Sequence changes in a nanobody against an actinomycete polyketide cyclase

The target is a polyketide cyclase / dehydrase and lipid transport protein from Actinomycetes.

Target sequence: MPQVDVVDETFVVAPPGAVAAVFADPAAWRGFWPDLRPKVYADRGDEGMRWTVTGALTGTMEVWLEPVLDGTLLHYFLRADLPGSPSPRRLHREKTRRQLAAKALAFRLKTILEDGRAPGCAP

Starting nanobody, numbered sequentially along the chain: QVQLVESGGGLVQSGDSLRLSCTASGRTLIGLVLGWYRQAPGKRRELVADINALGITNYADSVKGRFTISRDNTKDTVYLQMNSLKPEDTAVYYCNARDGSKGEEYWGKGTQVTVSS

Predicted structure:
């Protein structure tokens, strides 16, 4: 089982294609995960993307984009390990940090992609 | 049918400023990487500047400090503010939009910018 196992689910009022386009841009990865080195192993287009990750953590990361109503339910998954033999306290801090970062990322996307859009607008 | 339409080109003198605009129809630009390219006669098309969905920008070395790219997602428009223009900036300027998730790329027809000395 991965030491760090983070799941976040956030609704974004934007079509899956707009969300997918952001995650297809490597410059955005550096903005979201500055201490990770993601490498795509599955590009699923409008359905999302799967990466292996190295750097501060080693493991896998995924977004799954579920079309829901007039938007997208963004599912984020991080399943990774810290290097070496981290203490339980170090693990707890890392899990908490990554959970908060996942939520912050989702809200940043909401801000960027929902800017100027009214609720219920067609994509 | 996605269309990108540039405007704001023209003939100006060295040291002048111009602002190029590019507006999309048939598709929203939200989430896409937007850019400006230019092509002078006898040269290959080169990147001038691009901007991603997060607002992260890149500029060619030859235009840094003089040109500024920006976007307005509510208007499906990307801009290029060109200050301190030089004769070597003379080119056709093309608007570009990229969707890396679908491997799609869209180009405008271009707008001529001519800078006289």
């Amino acid at each position: 089982m991965p030491q760090v196992d983070v799941v976040d689910e956030t609704f974004v009022v934007a079509p899956p294609g707009a969300v997918a386009a952001v995650f297809a841009d490597p410059a955005a990865w550096r903005g979201f995960w500055p201490d990770l080195r993601p490498k795509v192993y599955a590009d699923r287009g409008d359905e999302g993307m799967r990466w292996t990750v190295t750097g501060a953590l080693t493991g896998t990361m995924e977004v799954w984009l579920e079309p829901v109503l007039d938007g997208t339910l963004l599912h984020y998954f991080l399943r990774a390990d810290l290097p070496g033999s981290p203490s339980p306290r170090r693990l707890h801090r890392e899990k908490t940090r990554r959970q908060l970062a996942a939520k912050a990322l989702a809200f940043r996307l909401k801000t960027i992609l929902e800017d100027g859009r009214a609720p219920g607008c067609a994509p | 049918q996605v269309q990108l339409v540039e405007s704001g080109g023209g003939l100006v003198q060295s040291g002048d400023s111009l602002r190029l605009s590019c507006t999309a129809s048939g598709r929203t630009l939200i989430g896409l990487v937007l850019g400006w390219y230019r092509q002078a006669p006898g040269k290959r098309r080169e990147l001038v500047a691009d901007i991603n969905a997060l607002g992260i920008t890149n500029y060619a070395d030859s235009v840094k400090g003089r040109f500024t790219i920006s976007r307005d997602n509510t208007k499906d428009t990307v801009y290029l503010q060109m200050n301190s223009l030089k004769p070597e900036d003379t080119a056709v300027y093309y608007c570009n939009a990229r969707d890396g998730s679908k491997g799609e790329e869209y180009w405008g027809k271009g707008t001529q910018v001519t800078v006289s000395s």

All structures and binding effects here are computed, not measured.

1. S101D changes a CDR3 serine that rests against target A20. Versus the parent sequence, it is predicted to bind far worse. No reliable pose emerges, but a carboxylate here may be repelled by nearby target D46.

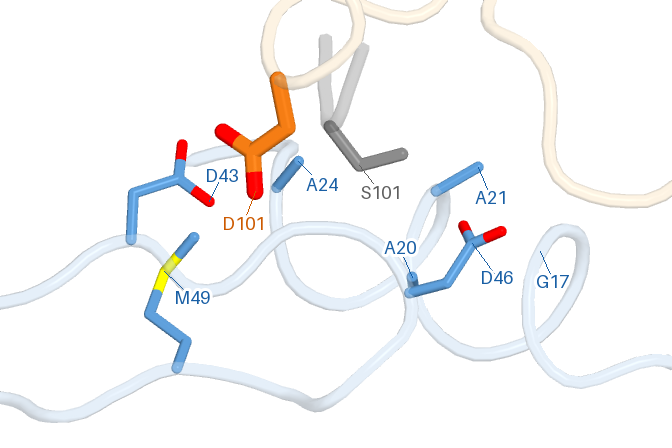
S101D overlaid on the parent pose, with the old side chain gray, the new one orange, and target residues including A20 and D46 blue. Only one of the repeated predictions is pictured each time, with dashes for its possible hydrogen bonds; the text follows the consensus of the predictions, so the two can differ.

2. L54R replaces a CDR2 leucine nestled among target A28, F32, R108 and I112. The change is predicted to be very detrimental. The nanobody cannot be placed with confidence, probably because this largely nonpolar patch accommodates a charge poorly, particularly beside another arginine.

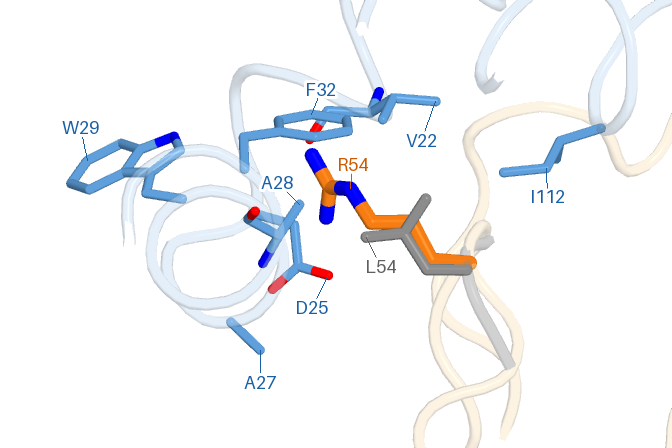
L54R overlaid on the parent pose, near target A28, F32 and I112.

3. N52S, A53Y and S101W come together. Binder N52 hydrogen-bonds to target D25, A53 grazes target V22 and I112, and S101 meets target A20. In the model, the trio seems to hurt binding badly and leaves the pose unresolved. Serine may fall short of D25, or the rings may crowd the interface.

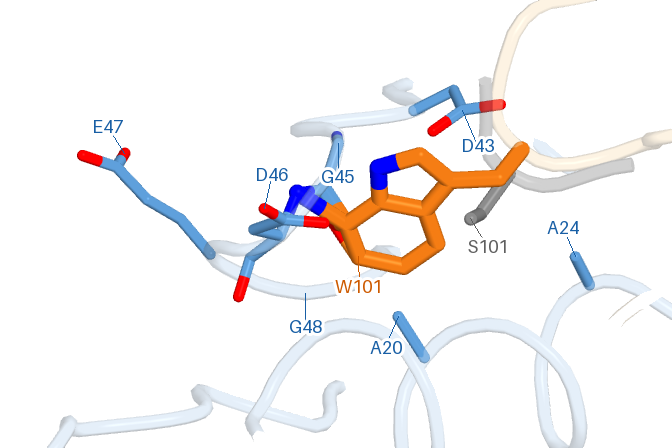
S101W with target A20, A24 and D46.

4. G31V adds a side chain to a CDR1 glycine that only brushes target A18, A21, V22 and L113. The mutant is predicted to be on par with the parent sequence, which is retained. Valine packs against target A18 and A21, but the cost of fitting a branched side chain may cancel that gain.

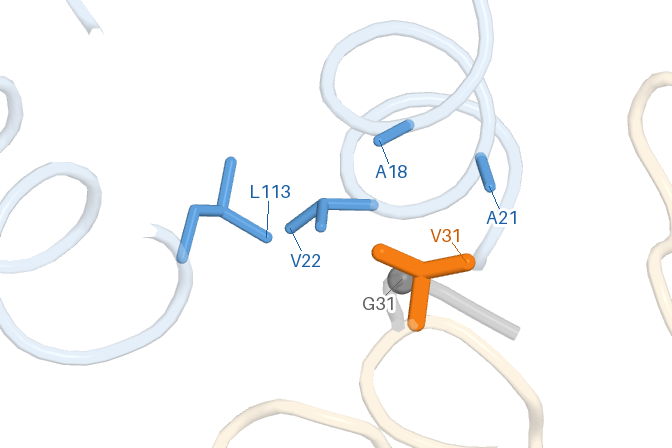
G31V with target A18, A21, V22 and L113.

5. Consider G31A, A53F and D99F. All three original residues touch the target lightly: G31 around target A18, A53 at V22 and I112, and D99 at A21. Together the changes greatly hurt predicted binding. There is no dependable pose; two new rings may be too bulky, but no single change can be blamed.

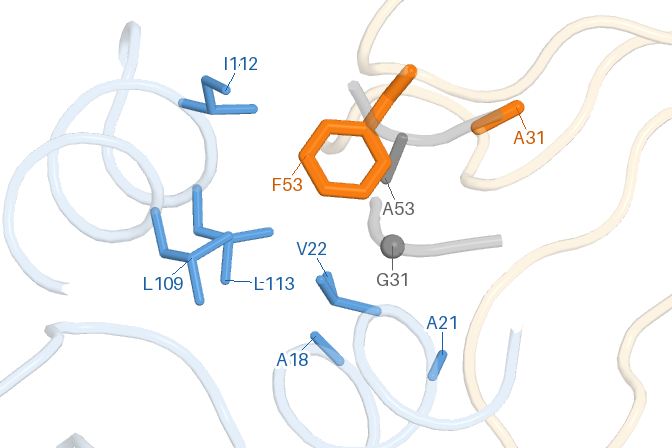
A53F and G31A with target A18, V22, I112 and L113.

6. G31R, N52R and L54M alter the glycine near target A18, the hydrogen bond partner of target D25, and the leucine against target F32 and I112. They push predicted binding sharply downward, with no convincing pose. Two long, charged side chains are plausibly hard to fit where much smaller residues sit.

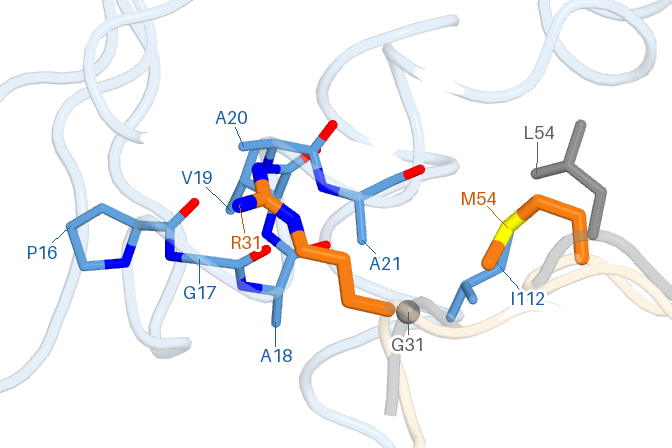
L54M and G31R overlaid on the parent pose, near target A18, A21 and I112.

7. G31Y puts a ring where the binder's glycine skims target A18 and A21. Compared with the parent sequence, it is expected to bind worse. Its placement is uncertain, but tyrosine probably needs more room than this helical surface leaves.

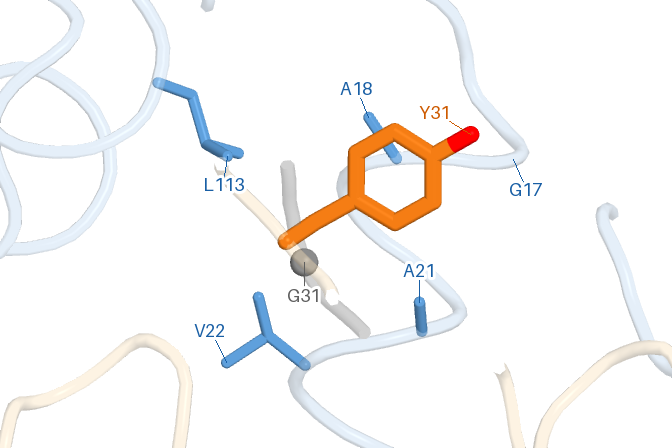
G31Y with target G17, A18, A21 and V22.

8. G31L tries leucine at the same lightly touching position. It is predicted to be strongly detrimental, and no clear pose results. Crowding is again plausible, although size alone does not explain why leucine fares worse than tyrosine.

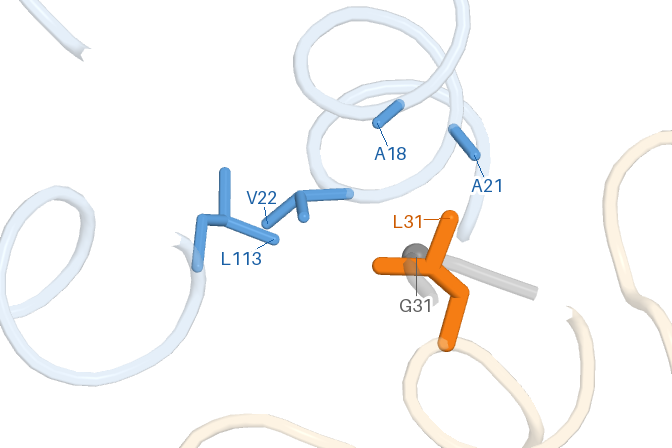
G31L with target A18, A21, V22 and L113.

9. L32F changes a CDR1 leucine in marginal contact with target A21. As modelled, it seems to hurt binding severely. Without a trustworthy pose the cause is unclear; the leucine may help shape its own loop.

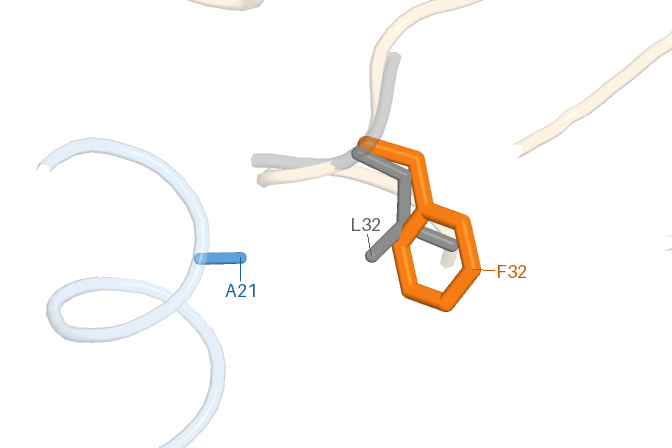
L32F beside target A21.

10. L32Y replaces that leucine, at the edge of target A21, with a more polar ring. The prediction is a much poorer binder than the parent sequence, with no settled pose. Both aromatics fare badly, suggesting that the difficulty lies in the ring's shape more than the hydroxyl.

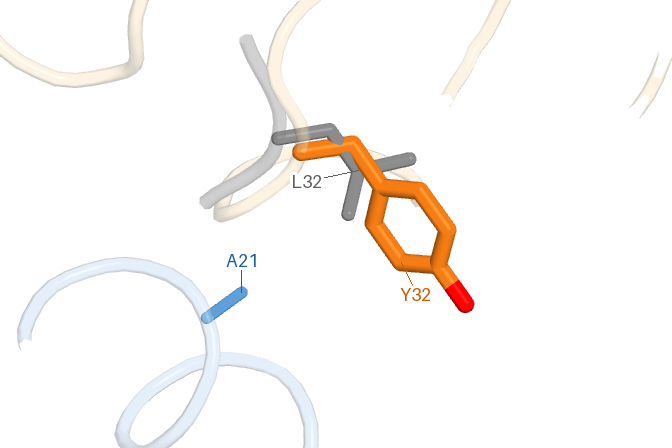
L32Y beside target A21.

11. Take S101T, which adds a methyl group to the serine lying against target A20. It hurts predicted binding a great deal. The pose is undetermined, but since the hydroxyl survives, branching next to the backbone is the likely problem.

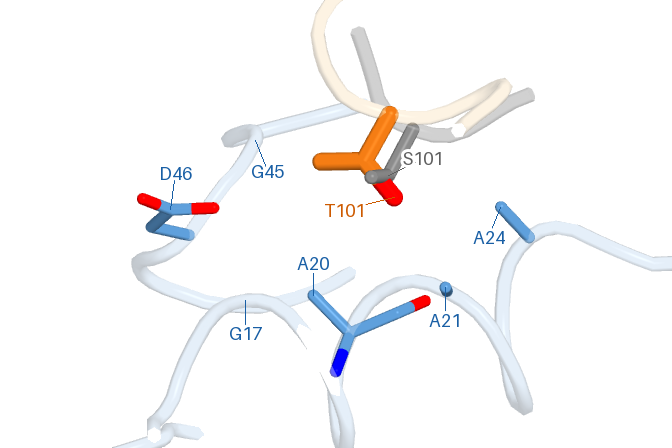
S101T with target A20, A21, G45 and D46.

12. S101N puts an amide at that same contact with target A20. This pushes predicted binding upward, and the mutant becomes the parent sequence. Asparagine packs against target A20, A21 and G45 and hydrogen-bonds to D46. It probably suits the site because it reaches farther than serine, lacks threonine's early branch, and offers a neutral donor where aspartate brings a negative charge.

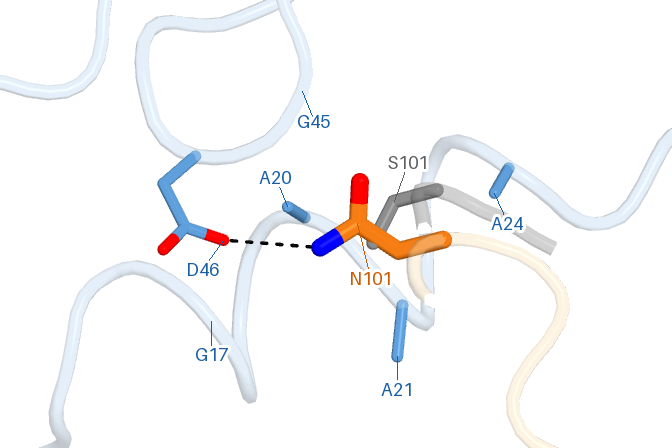
S101N with target A20, A21, G45 and D46.

13. G31S, G55R and N101K change the glycine near target A18, a CDR2 glycine with no persistent contact, and the asparagine bonded to target D46. Versus the parent sequence, the mutant is predicted to bind far worse and has no reliable pose. Losing the asparagine's fit may contribute, though the three effects cannot be separated.

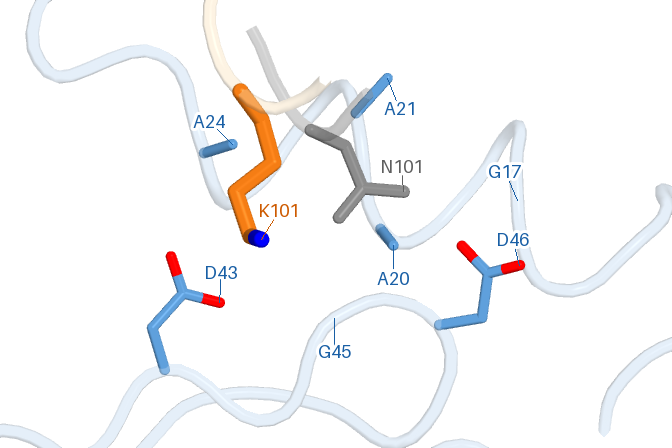
N101K with target A20, D43, G45 and D46.

14. I56Y replaces a CDR2 isoleucine that just reaches target A27 and G31. Applied to this binder, it is predicted to be detrimental and is not kept. Tyrosine lies against target G31 and hydrogen-bonds to target R108, so the added contacts do not explain the loss.

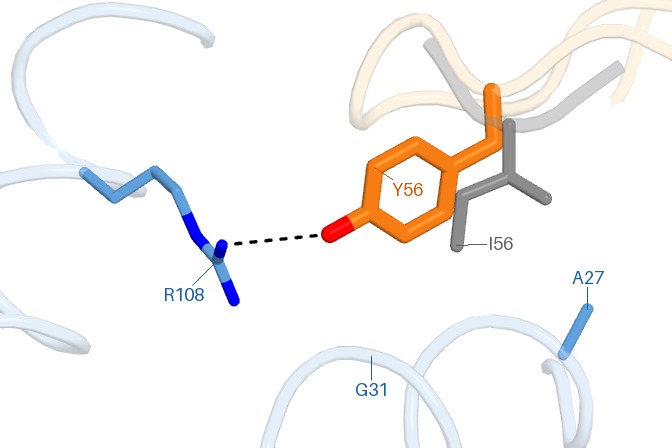
I56Y with target A27, G31 and R108.

15. G31A, now alone, adds a methyl where the binder's glycine brushes target A18, A21, V22 and L113. It seems to help modelled binding and joins N101 in the parent sequence. Alanine packs against target A18, probably filling a shallow gap where valine breaks even and larger residues fit poorly. This suggests that the loss in mutant 5 involves one or both phenylalanines.

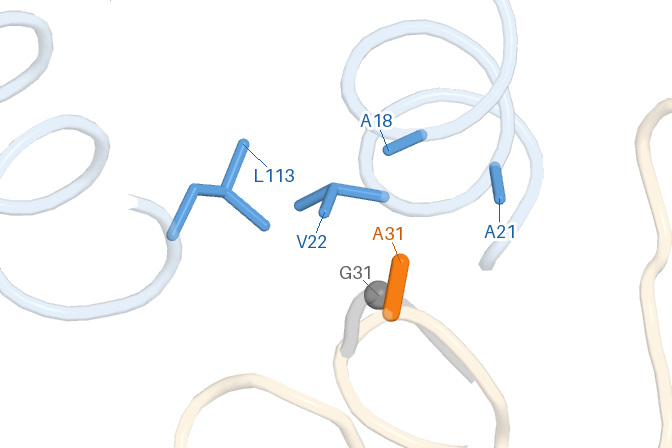
G31A with target A18, A21, V22 and L113.

16. I56Y returns on the new parent sequence, again replacing light contacts with target A27 and G31. The mutant is expected to be a far poorer binder. Tyrosine meets target G31 and F32 and hydrogen-bonds to R108, while the pose shifts. Those contacts may come at the expense of fit elsewhere.

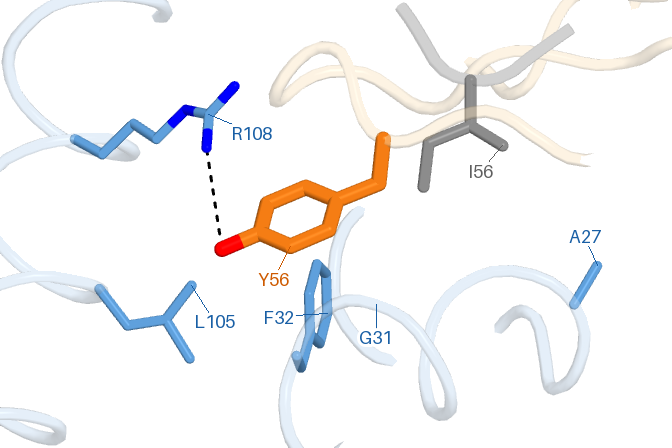
I56Y with target A27, G31, F32 and R108.

17. Consider I30A, I56Y and G100L together. Binder I30 rests on target L113, I56 grazes target A27 and G31, and G100 scarcely reaches target A24. The combination helps predicted binding, and all three changes are kept. A30 still meets target L113, while Y56 lies on target A27 and G31 without the bond to R108. L100 packs against target A24 and D25, and binder V33 loses its contact with D25. Leucine may add useful packing and the smaller alanine may let tyrosine settle differently, but neither effect is isolated.

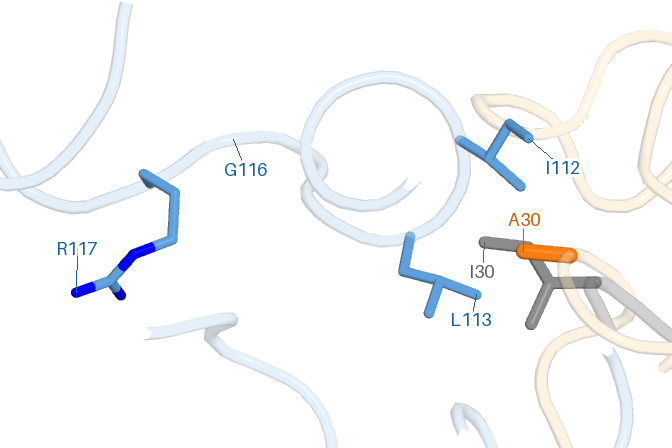
I30A with target I112, L113, G116 and R117.

The best design carries I30A, G31A, I56Y, G100L and S101N. It has a confidently modelled interface and is predicted to bind far better than the starting nanobody.

Final sequence: QVQLVESGGGLVQSGDSLRLSCTASGRTLAALVLGWYRQAPGKRRELVADINALGYTNYADSVKGRFTISRDNTKDTVYLQMNSLKPEDTAVYYCNARDLNKGEEYWGKGTQVTVSS

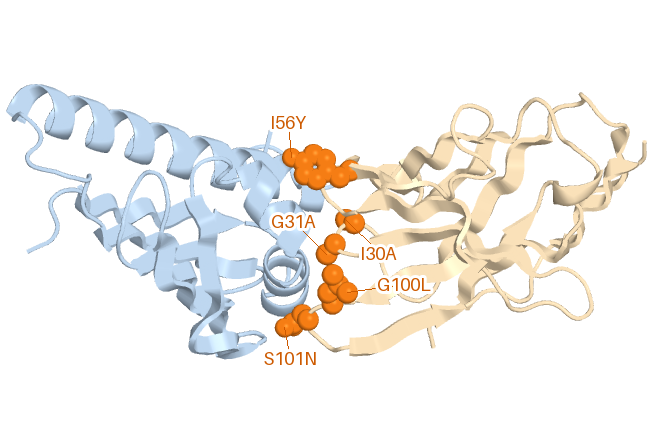
The final complex, with the target pale blue, the binder pale orange, and side chains that differ from the start as orange spheres.

The predictions favor close nonpolar packing on the target's alanine-rich helical surface, with neutral hydrogen bond donors for its loop aspartates. In CDR2, that means N52 for target D25 and a leucine at 54 for target A28, F32, R108 and I112. In CDR3, asparagine at 101 reaches target D46, and in CDR1, alanine at 31 suits target A18. Binder A30, Y56 and L100 are favored as a set, since the tyrosine alone lowers predicted binding despite its extra hydrogen bond. The substitutions the predictions disfavor are leucine or tyrosine at binder position 31, aromatics at 32, arginine at 54, and aspartate or threonine at 101.